Substitutions in a minibinder against bacterial inosine-5'-monophosphate dehydrogenase

The target, from bacterial inosine-5'-monophosphate dehydrogenase: MKHLDPISHVMTANMKTVQISQKMSEVLRVLAENQIHHVPVVDGQRLTGMISTTDIIRLNITLSNADEWSIEKVMKKNLVTIEINETVRKAAQLLSDGIFHSLPVIDRDRHLVGIITSTDLIRYLAKLC

The starting minibinder: SLRRERRNYALAREALRVLIEALDDRDMSPAQRRRVARFARRVVRRLESGDLAGFLDEAEEEVADDPELRRYRERFKREMERLAQ

Predicted complex (target, then binder):
């Protein structure tokens, strides 16, 4: 009941993203400079994929070879997402059932409007107890 | 690094499940619910610091002396053991 709050109470709208048309070196820069492990890939406002530090490591992508890779070929395309009108409970269910740390929040046009991390959600739910 | 990421994911997932169960459990007292919340908060602190060496010892203190909450500790232990393989 209390965790029927809208996910906008937990999500961050001020997230870092990269455009699918950008170079892979920009992805490395964004991940490093912001000390984040995942960055959404967008085309304009539309969510198209996600790149993680795990992807970078697994593919042995470095600053010296980064621009030999296209963002489109590196990014994960089959994402679990949540629509902005869903609840904190739904977000918690999706994150607890999946194999990922973050949940992109989209509107009806699949425009990226926020992101929810597991740690932010844990903090929020712990306050409700 | 990849093993660390997988363990952090497992801990976060279990903490979310535990919190949802605590919020839904009408038989849980307010004091028990608060202890579960403190346990979950310690999980988040360890995920952010990356120091898991002392995590189970500190987190276990929050739930160790309550028989009804002991099962949450055992669930975390099983999940950690599963991902260590």
């Amino acid at each position: 009941m209390k965790h029927l709050d809208p996910i906008s109470h937990v999500m961050t709208a001020n997230m870092k993203t990269v455009q699918i048309s950008q170079k892979m070196s920009e992805v490395l820069r964004v991940l490093a400079e912001n000390q984040i492990h995942h960055v959404p890939v967008v085309d304009g406002q539309r969510l198209t994929g996600m790149i993680s530090t795990t992807d970078i490591i697994r593919l042995n992508i470095t600053l010296s070879n980064a621009d030999e890779w296209s963002i489109e070929k590196v990014m994960k395309k089959n994402l679990v997402t949540i629509e902005i009108n869903e609840t904190v409970r739904k977000a918690a269910q999706l994150l607890s059932d999946g194999i990922f740390h973050s949940l992109p929040v989209i509107d009806r046009d699949r425009h990226l409007v926020g992101i929810i991390t597991s740690t932010d959600l844990i903090r929020y739910l712990a306050k409700l107890c | 690094s990849l093993r660390r990421e997988r363990r952090n994911y497992a801990l976060a997932r279990e903490a979310l499940r535990v919190l949802i169960e605590a919020l839904d459990d009408r038989d849980m007292s307010p004091a028990q619910r608060r202890r579960v919340a403190r346990f979950a908060r310690r999980v988040v602190r360890r995920l952010e610091s990356g120091d898991l060496a002392g995590f189970l010892d500190e987190a276990e203190e929050e739930v160790a002396d309550d028989p009804e909450l002991r099962r949450y500790r055992e669930r975390f232990k099983r999940e950690m053991e599963r991902l260590a393989q």

All structures and binding changes described here are computational predictions, and none has been confirmed by measurement.

The binder is changed by L19F, and what follows is a large predicted loss of binding. Leu19, on the binder's first helix, lies against the target's Ile122, Leu125 and Ala126. With phenylalanine there, the complex can no longer be modelled with confidence. The rigid ring is probably too bulky for this hydrophobic patch.

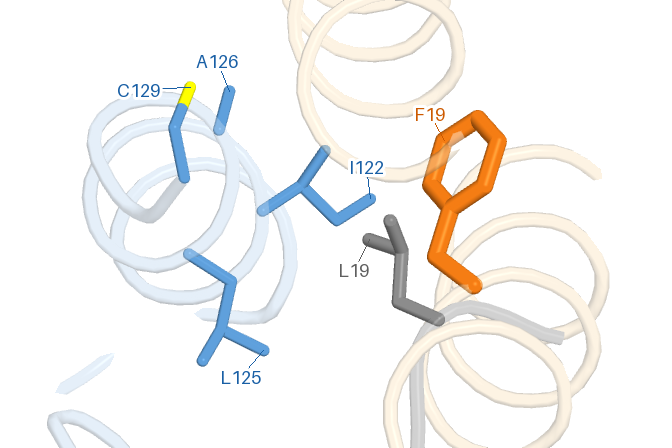
L19F beside the target's Ile122, Leu125, Ala126 and Cys129, with the old side chain in gray, the new one in orange and target residues in blue. Only one of the repeated predictions is pictured each time, with dashes for its possible hydrogen bonds; the description keeps to bonds found in a majority of the models.

With S1Y, interaction with the target is predicted to be disfavoured. Ser1, at the binder's N-terminus, only grazes the target's Ile57, and tyrosine finds no lasting contact. So little is lost that the contacts hardly explain the drop.

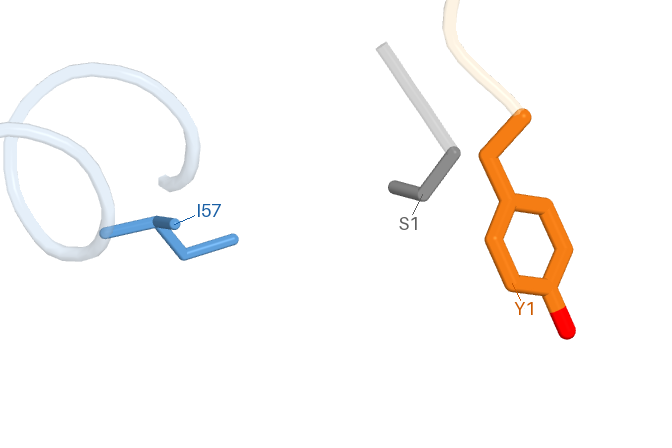
S1Y with the target's Ile57.

Consider L19I, which leaves predicted binding about the same. Isoleucine keeps the target's Leu125 and Ala126, but both it and the binder's Ala15 lose Ile122. In exchange, the binder's Arg13 hydrogen-bonds to the backbone of target Gly98, and its Leu16 and Arg34 reach target Ala92 and Cys129, respectively. An aliphatic side chain of leucine's size seems acceptable here, though the parent sequence keeps Leu19.

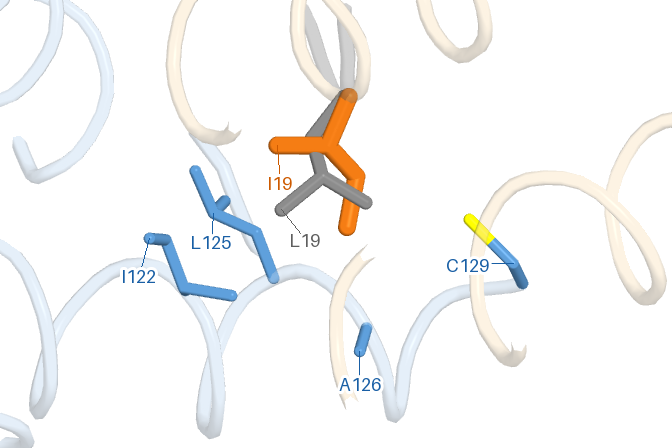
L19I with the target's Ile122, Leu125, Ala126 and Cys129.

For Y9V, the computed result is parity with the parent sequence. Tyr9, on the binder's first helix, rests on the target loop at Gly98, Ile99 and His101 and hydrogen-bonds to the Gly98 backbone. Valine retains only Ile99 and His101, suggesting that nonpolar packing matters more than the hydrogen bond. The substitution is not carried forward.

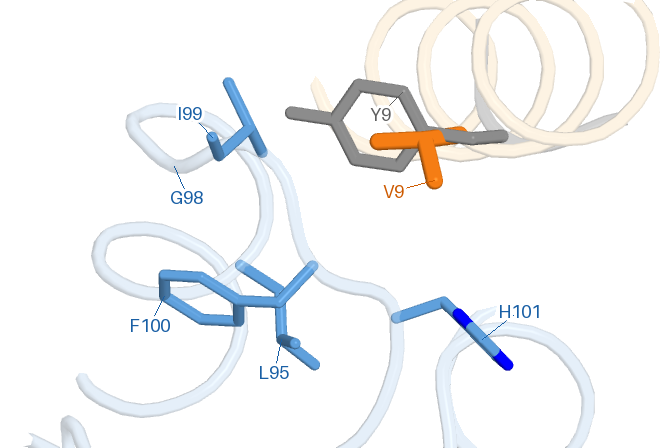
Y9V with the target's Leu95, Gly98, Ile99, Phe100 and His101.

The E48Q mutant is predicted to bind worse. Glu48, on the binder's second helix, forms a salt bridge with the target's Arg123, and the mutant has no reliable modelled placement. Glutamine has nearly the same shape but no charge, so the charge is probably what counts.

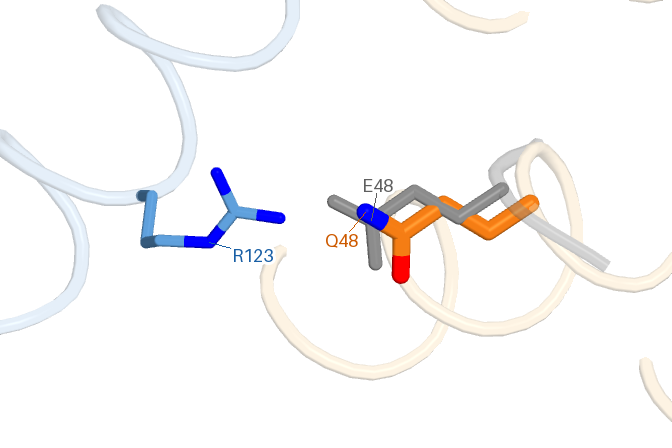
E48Q with the target's Arg123.

Introducing L19N severely impairs predicted binding. The packing of the binder's Leu19 on target Ile122, Leu125 and Ala126 gives way to an uncertain complex. Asparagine is close to leucine in size, but its amide is costly to bury among nonpolar groups. Together with the phenylalanine and isoleucine results, this suggests the site needs both hydrophobicity and moderate bulk.

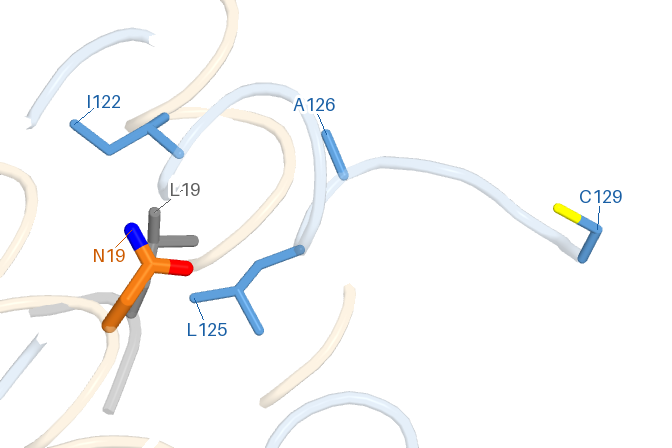
L19N with the target's Ile122, Leu125, Ala126 and Cys129.

With R33Q, the interaction is expected to weaken. Arg33, on the binder's second helix, lies against the target's C-terminal Cys129, whereas the glutamine mutant cannot be placed confidently. Arginine's reach or charge may suit this end of the target, but the mutant does not distinguish them.

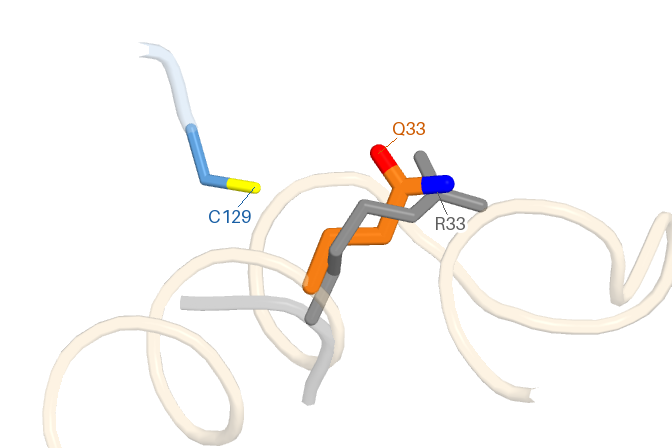
R33Q with the target's Cys129.

Take Y9K, which hurts predicted binding. Where the binder's tyrosine covers target Gly98, Ile99 and His101, lysine merely brushes Ile99. Since valine is tolerated without the hydrogen bond, the likely cause is that a flexible, charged side chain packs poorly on this loop.

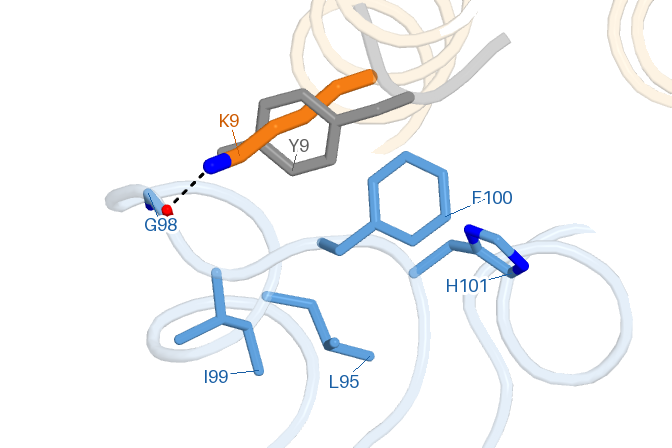
Y9K with the target's Leu95, Gly98, Ile99, Phe100 and His101.

For L83A, the computed result is a gain in binding. Neither leucine nor alanine at this position, on the binder's fourth helix, makes a persistent target contact, so the interface offers no explanation. Alanine favours helices and may act through the binder's own fold. L83A joins the parent sequence.

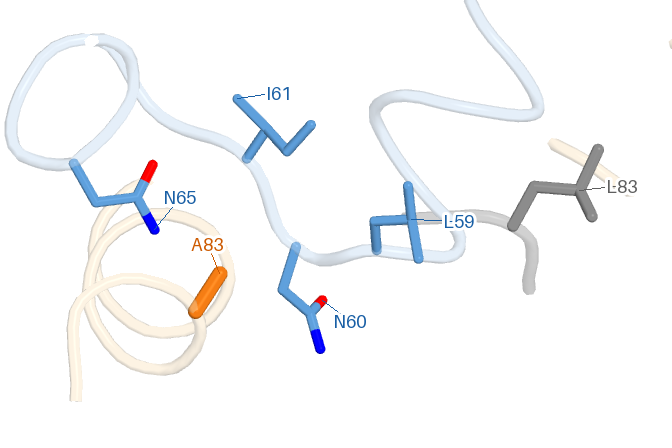
L83A, with the old binder laid onto the new pose, and the target's Leu59, Asn60, Ile61 and Asn65.

The D57E mutant is predicted to bind worse than this new parent. Asp57 sits on the binder's third helix, and the substitution lengthens it by one methylene while keeping the charge. Neither residue engages the target steadily, so the contacts leave the loss unexplained.

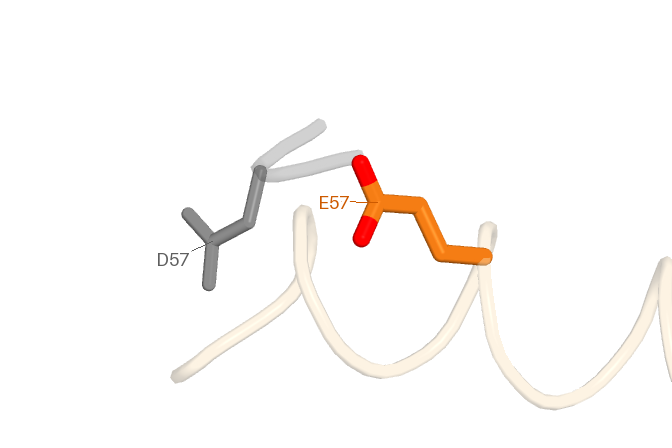
D57E, with the old binder laid onto the new pose and no target residue near enough to draw.

Changing the binder by D51E impairs predicted binding. Asp51, in the loop after the binder's second helix, has no stable target contact. In the mutant the binder shifts, the Glu51 backbone hydrogen-bonds to target His37, and binder Phe55 meets target Thr53. These new contacts may come at the price of a poorer overall fit.

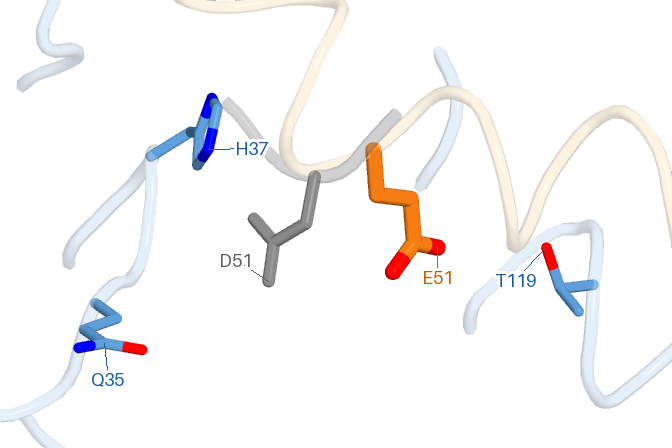
D51E with the target's Gln35, His37 and Thr119.

With E5L, the modelled interaction is disfavoured. Glu5, early in the binder's first helix, hydrogen-bonds to the target's Thr54. Leucine cannot make that bond and finds nothing to pack against. The binder also moves, and its Tyr9 loses a contact with target Phe100. A polar side chain appears to suit this position better.

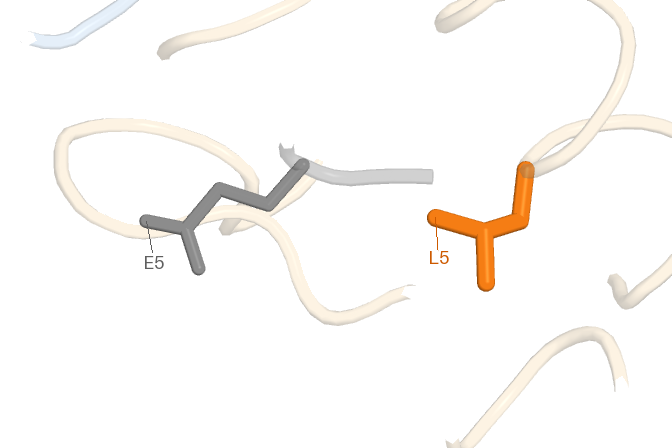
E5L, with the old binder laid onto the new pose and no target residue near enough to draw.

Consider R17E, which lowers predicted binding. Arg17, on the binder's first helix, packs against target Ser96 and hydrogen-bonds to its backbone. Glutamate cannot donate that bond, scarcely reaches Ser96 and may be repelled by the target's neighbouring Asp97. The binder settles differently: its Arg13 takes over bonding to the Ser96 backbone, its Glu48 meets target Thr119, and its Asp51 backbone bonds to target His37. However, binder Glu5 loses its bond to target Thr54, and the rearrangement apparently fails to compensate.

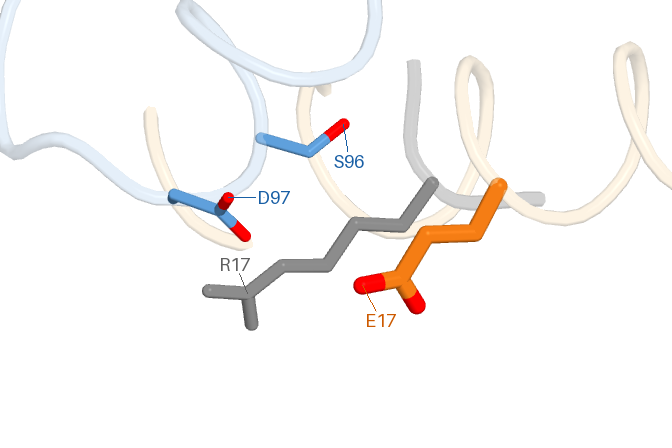
R17E with the target's Ser96 and Asp97.

For A53F, the computed result is a loss of binding. Ala53 lies in the loop after the binder's second helix, and neither it nor phenylalanine holds a target contact. Binder Glu48 gains packing on target Thr119, which does not account for a decline. The large ring might disturb the loop itself.

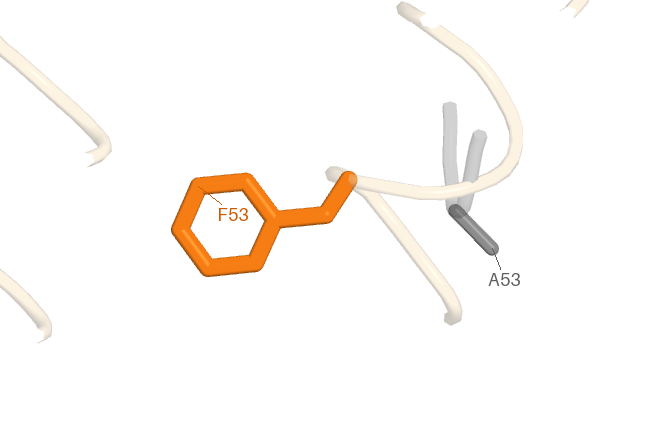
A53F, with the old binder laid onto the new pose and no target residue near enough to draw.

The V43A mutant is predicted to bind better. Position 43, on the binder's second helix, has no steady target contact with either side chain. Nearby, binder Arg41 now packs on target Ala126, while binder Tyr9 loses target Phe100. Replacing a beta-branched residue with a small helix former may let this helix seat more comfortably. V43A is carried forward alongside L83A.

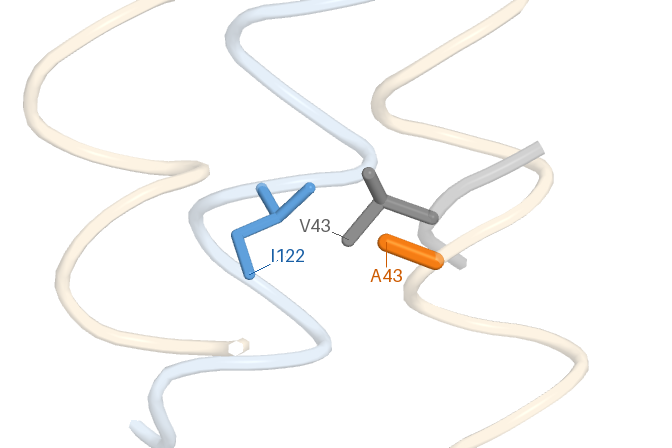
V43A with the target's Ile122.

Introducing A37F sharply impairs predicted binding. Ala37, on the binder's second helix, sits against target Ala126 and Cys129. Phenylalanine touches the same pair, but binder Leu23 loses target Leu128 and Cys129, and binder Asp24 loses its hydrogen bond to target His3. The binder does gain packing of Leu16 on target Ser118 and of Ile20 on target Gln93, plus a hydrogen bond from Arg41 to the backbone of target Ala126. Even so, the ring seems to act as a wedge, prising the first helix away from the target's termini.

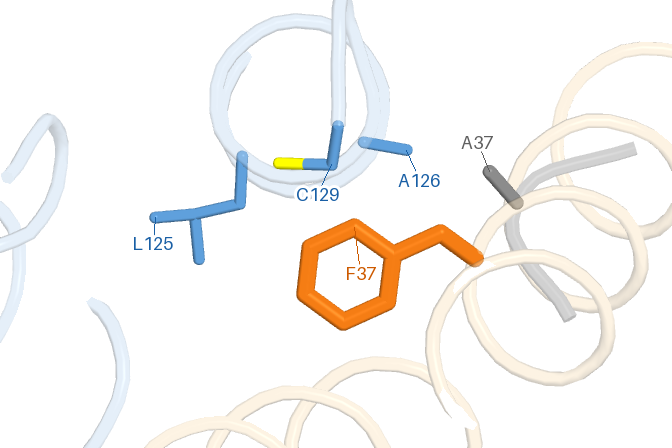
A37F with the target's Leu125, Ala126 and Cys129.

With L52A, the interaction is predicted to be favoured. Leu52 lies in the loop after the binder's second helix, and neither it nor alanine steadily touches the target. Binder Leu47, however, now packs on target Thr119, so removing bulk may let the end of that helix approach more closely. L52A enters the parent sequence.

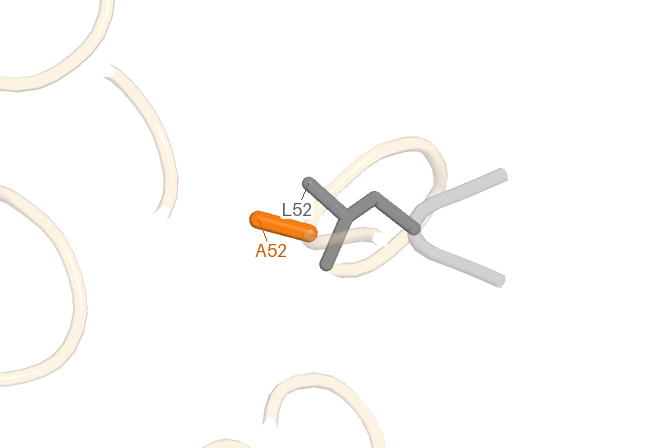
L52A, with no target residue near enough to draw.

Take Q32R, which leaves predicted binding essentially unchanged. Position 32, on the binder's second helix, makes no lasting target contact as glutamine or arginine, which is consistent with its tolerating the added charge. Binder Val44 picks up packing on target Arg123 without evident benefit, and the parent sequence keeps Gln32.

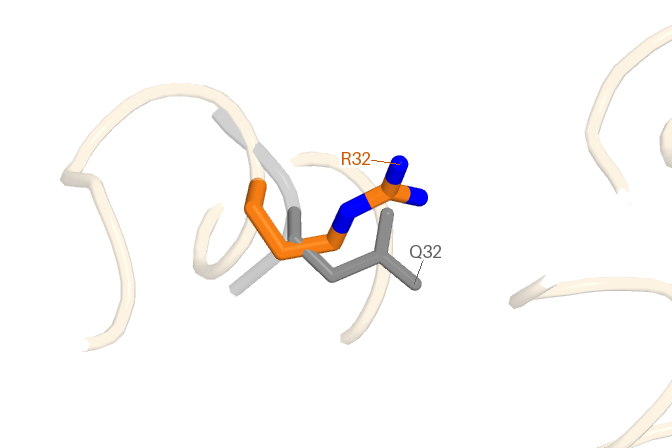
Q32R, with no target residue near enough to draw.

The best design carries V43A, L52A and L83A, has a confidently modelled interface, and is predicted to bind far better than the starting binder: SLRRERRNYALAREALRVLIEALDDRDMSPAQRRRVARFARRAVRRLESGDAAGFLDEAEEEVADDPELRRYRERFKREMERAAQ

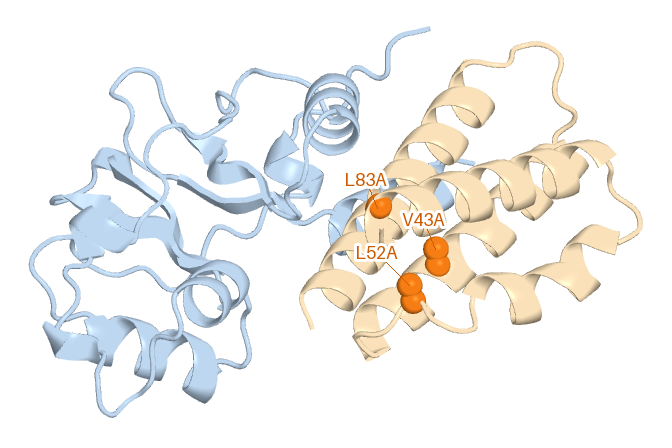
The whole final complex, with the target in pale blue, the binder in pale orange and the side chains changed by V43A, L52A and L83A as orange spheres.

The predictions favour a binder whose first two helices cover the target's hydrophobic surface at Ala92, Leu95, Leu121, Ile122, Leu125, Ala126, Leu128 and Cys129. The binder's Ala15, Leu16, Leu19, Ile20, Leu23, Ala37 and Val44 supply that core, with Arg41 and Leu47 extending the packing. Of these, only positions 19 and 37 are varied here. The first suits leucine or isoleucine, and the second appears to need a small side chain.

Around the core, the models favour binder Glu48 opposite target Arg123, Arg17 against target Ser96, and Arg33 against target Cys129. The salt bridge from binder Asp24 to target Arg89 persists but is untested. Binder position 9 accepts tyrosine or valine near target His101. Glutamate is preferred to leucine at position 5, although its bond to target Thr54 is not seen in the final model.

The predictions argue against aromatic bulk at binder positions 19 and 37, asparagine at 19, lysine at 9, and removing or reversing the charges at 17, 33 and 48. Enlarging residues that make little or no target contact is also disfavoured at positions 1, 51, 53 and 57. Every predicted gain comes from trimming a hydrophobic residue with no steady target contact to alanine, which suggests that how the binder presents its helices matters alongside the side chains that meet the target.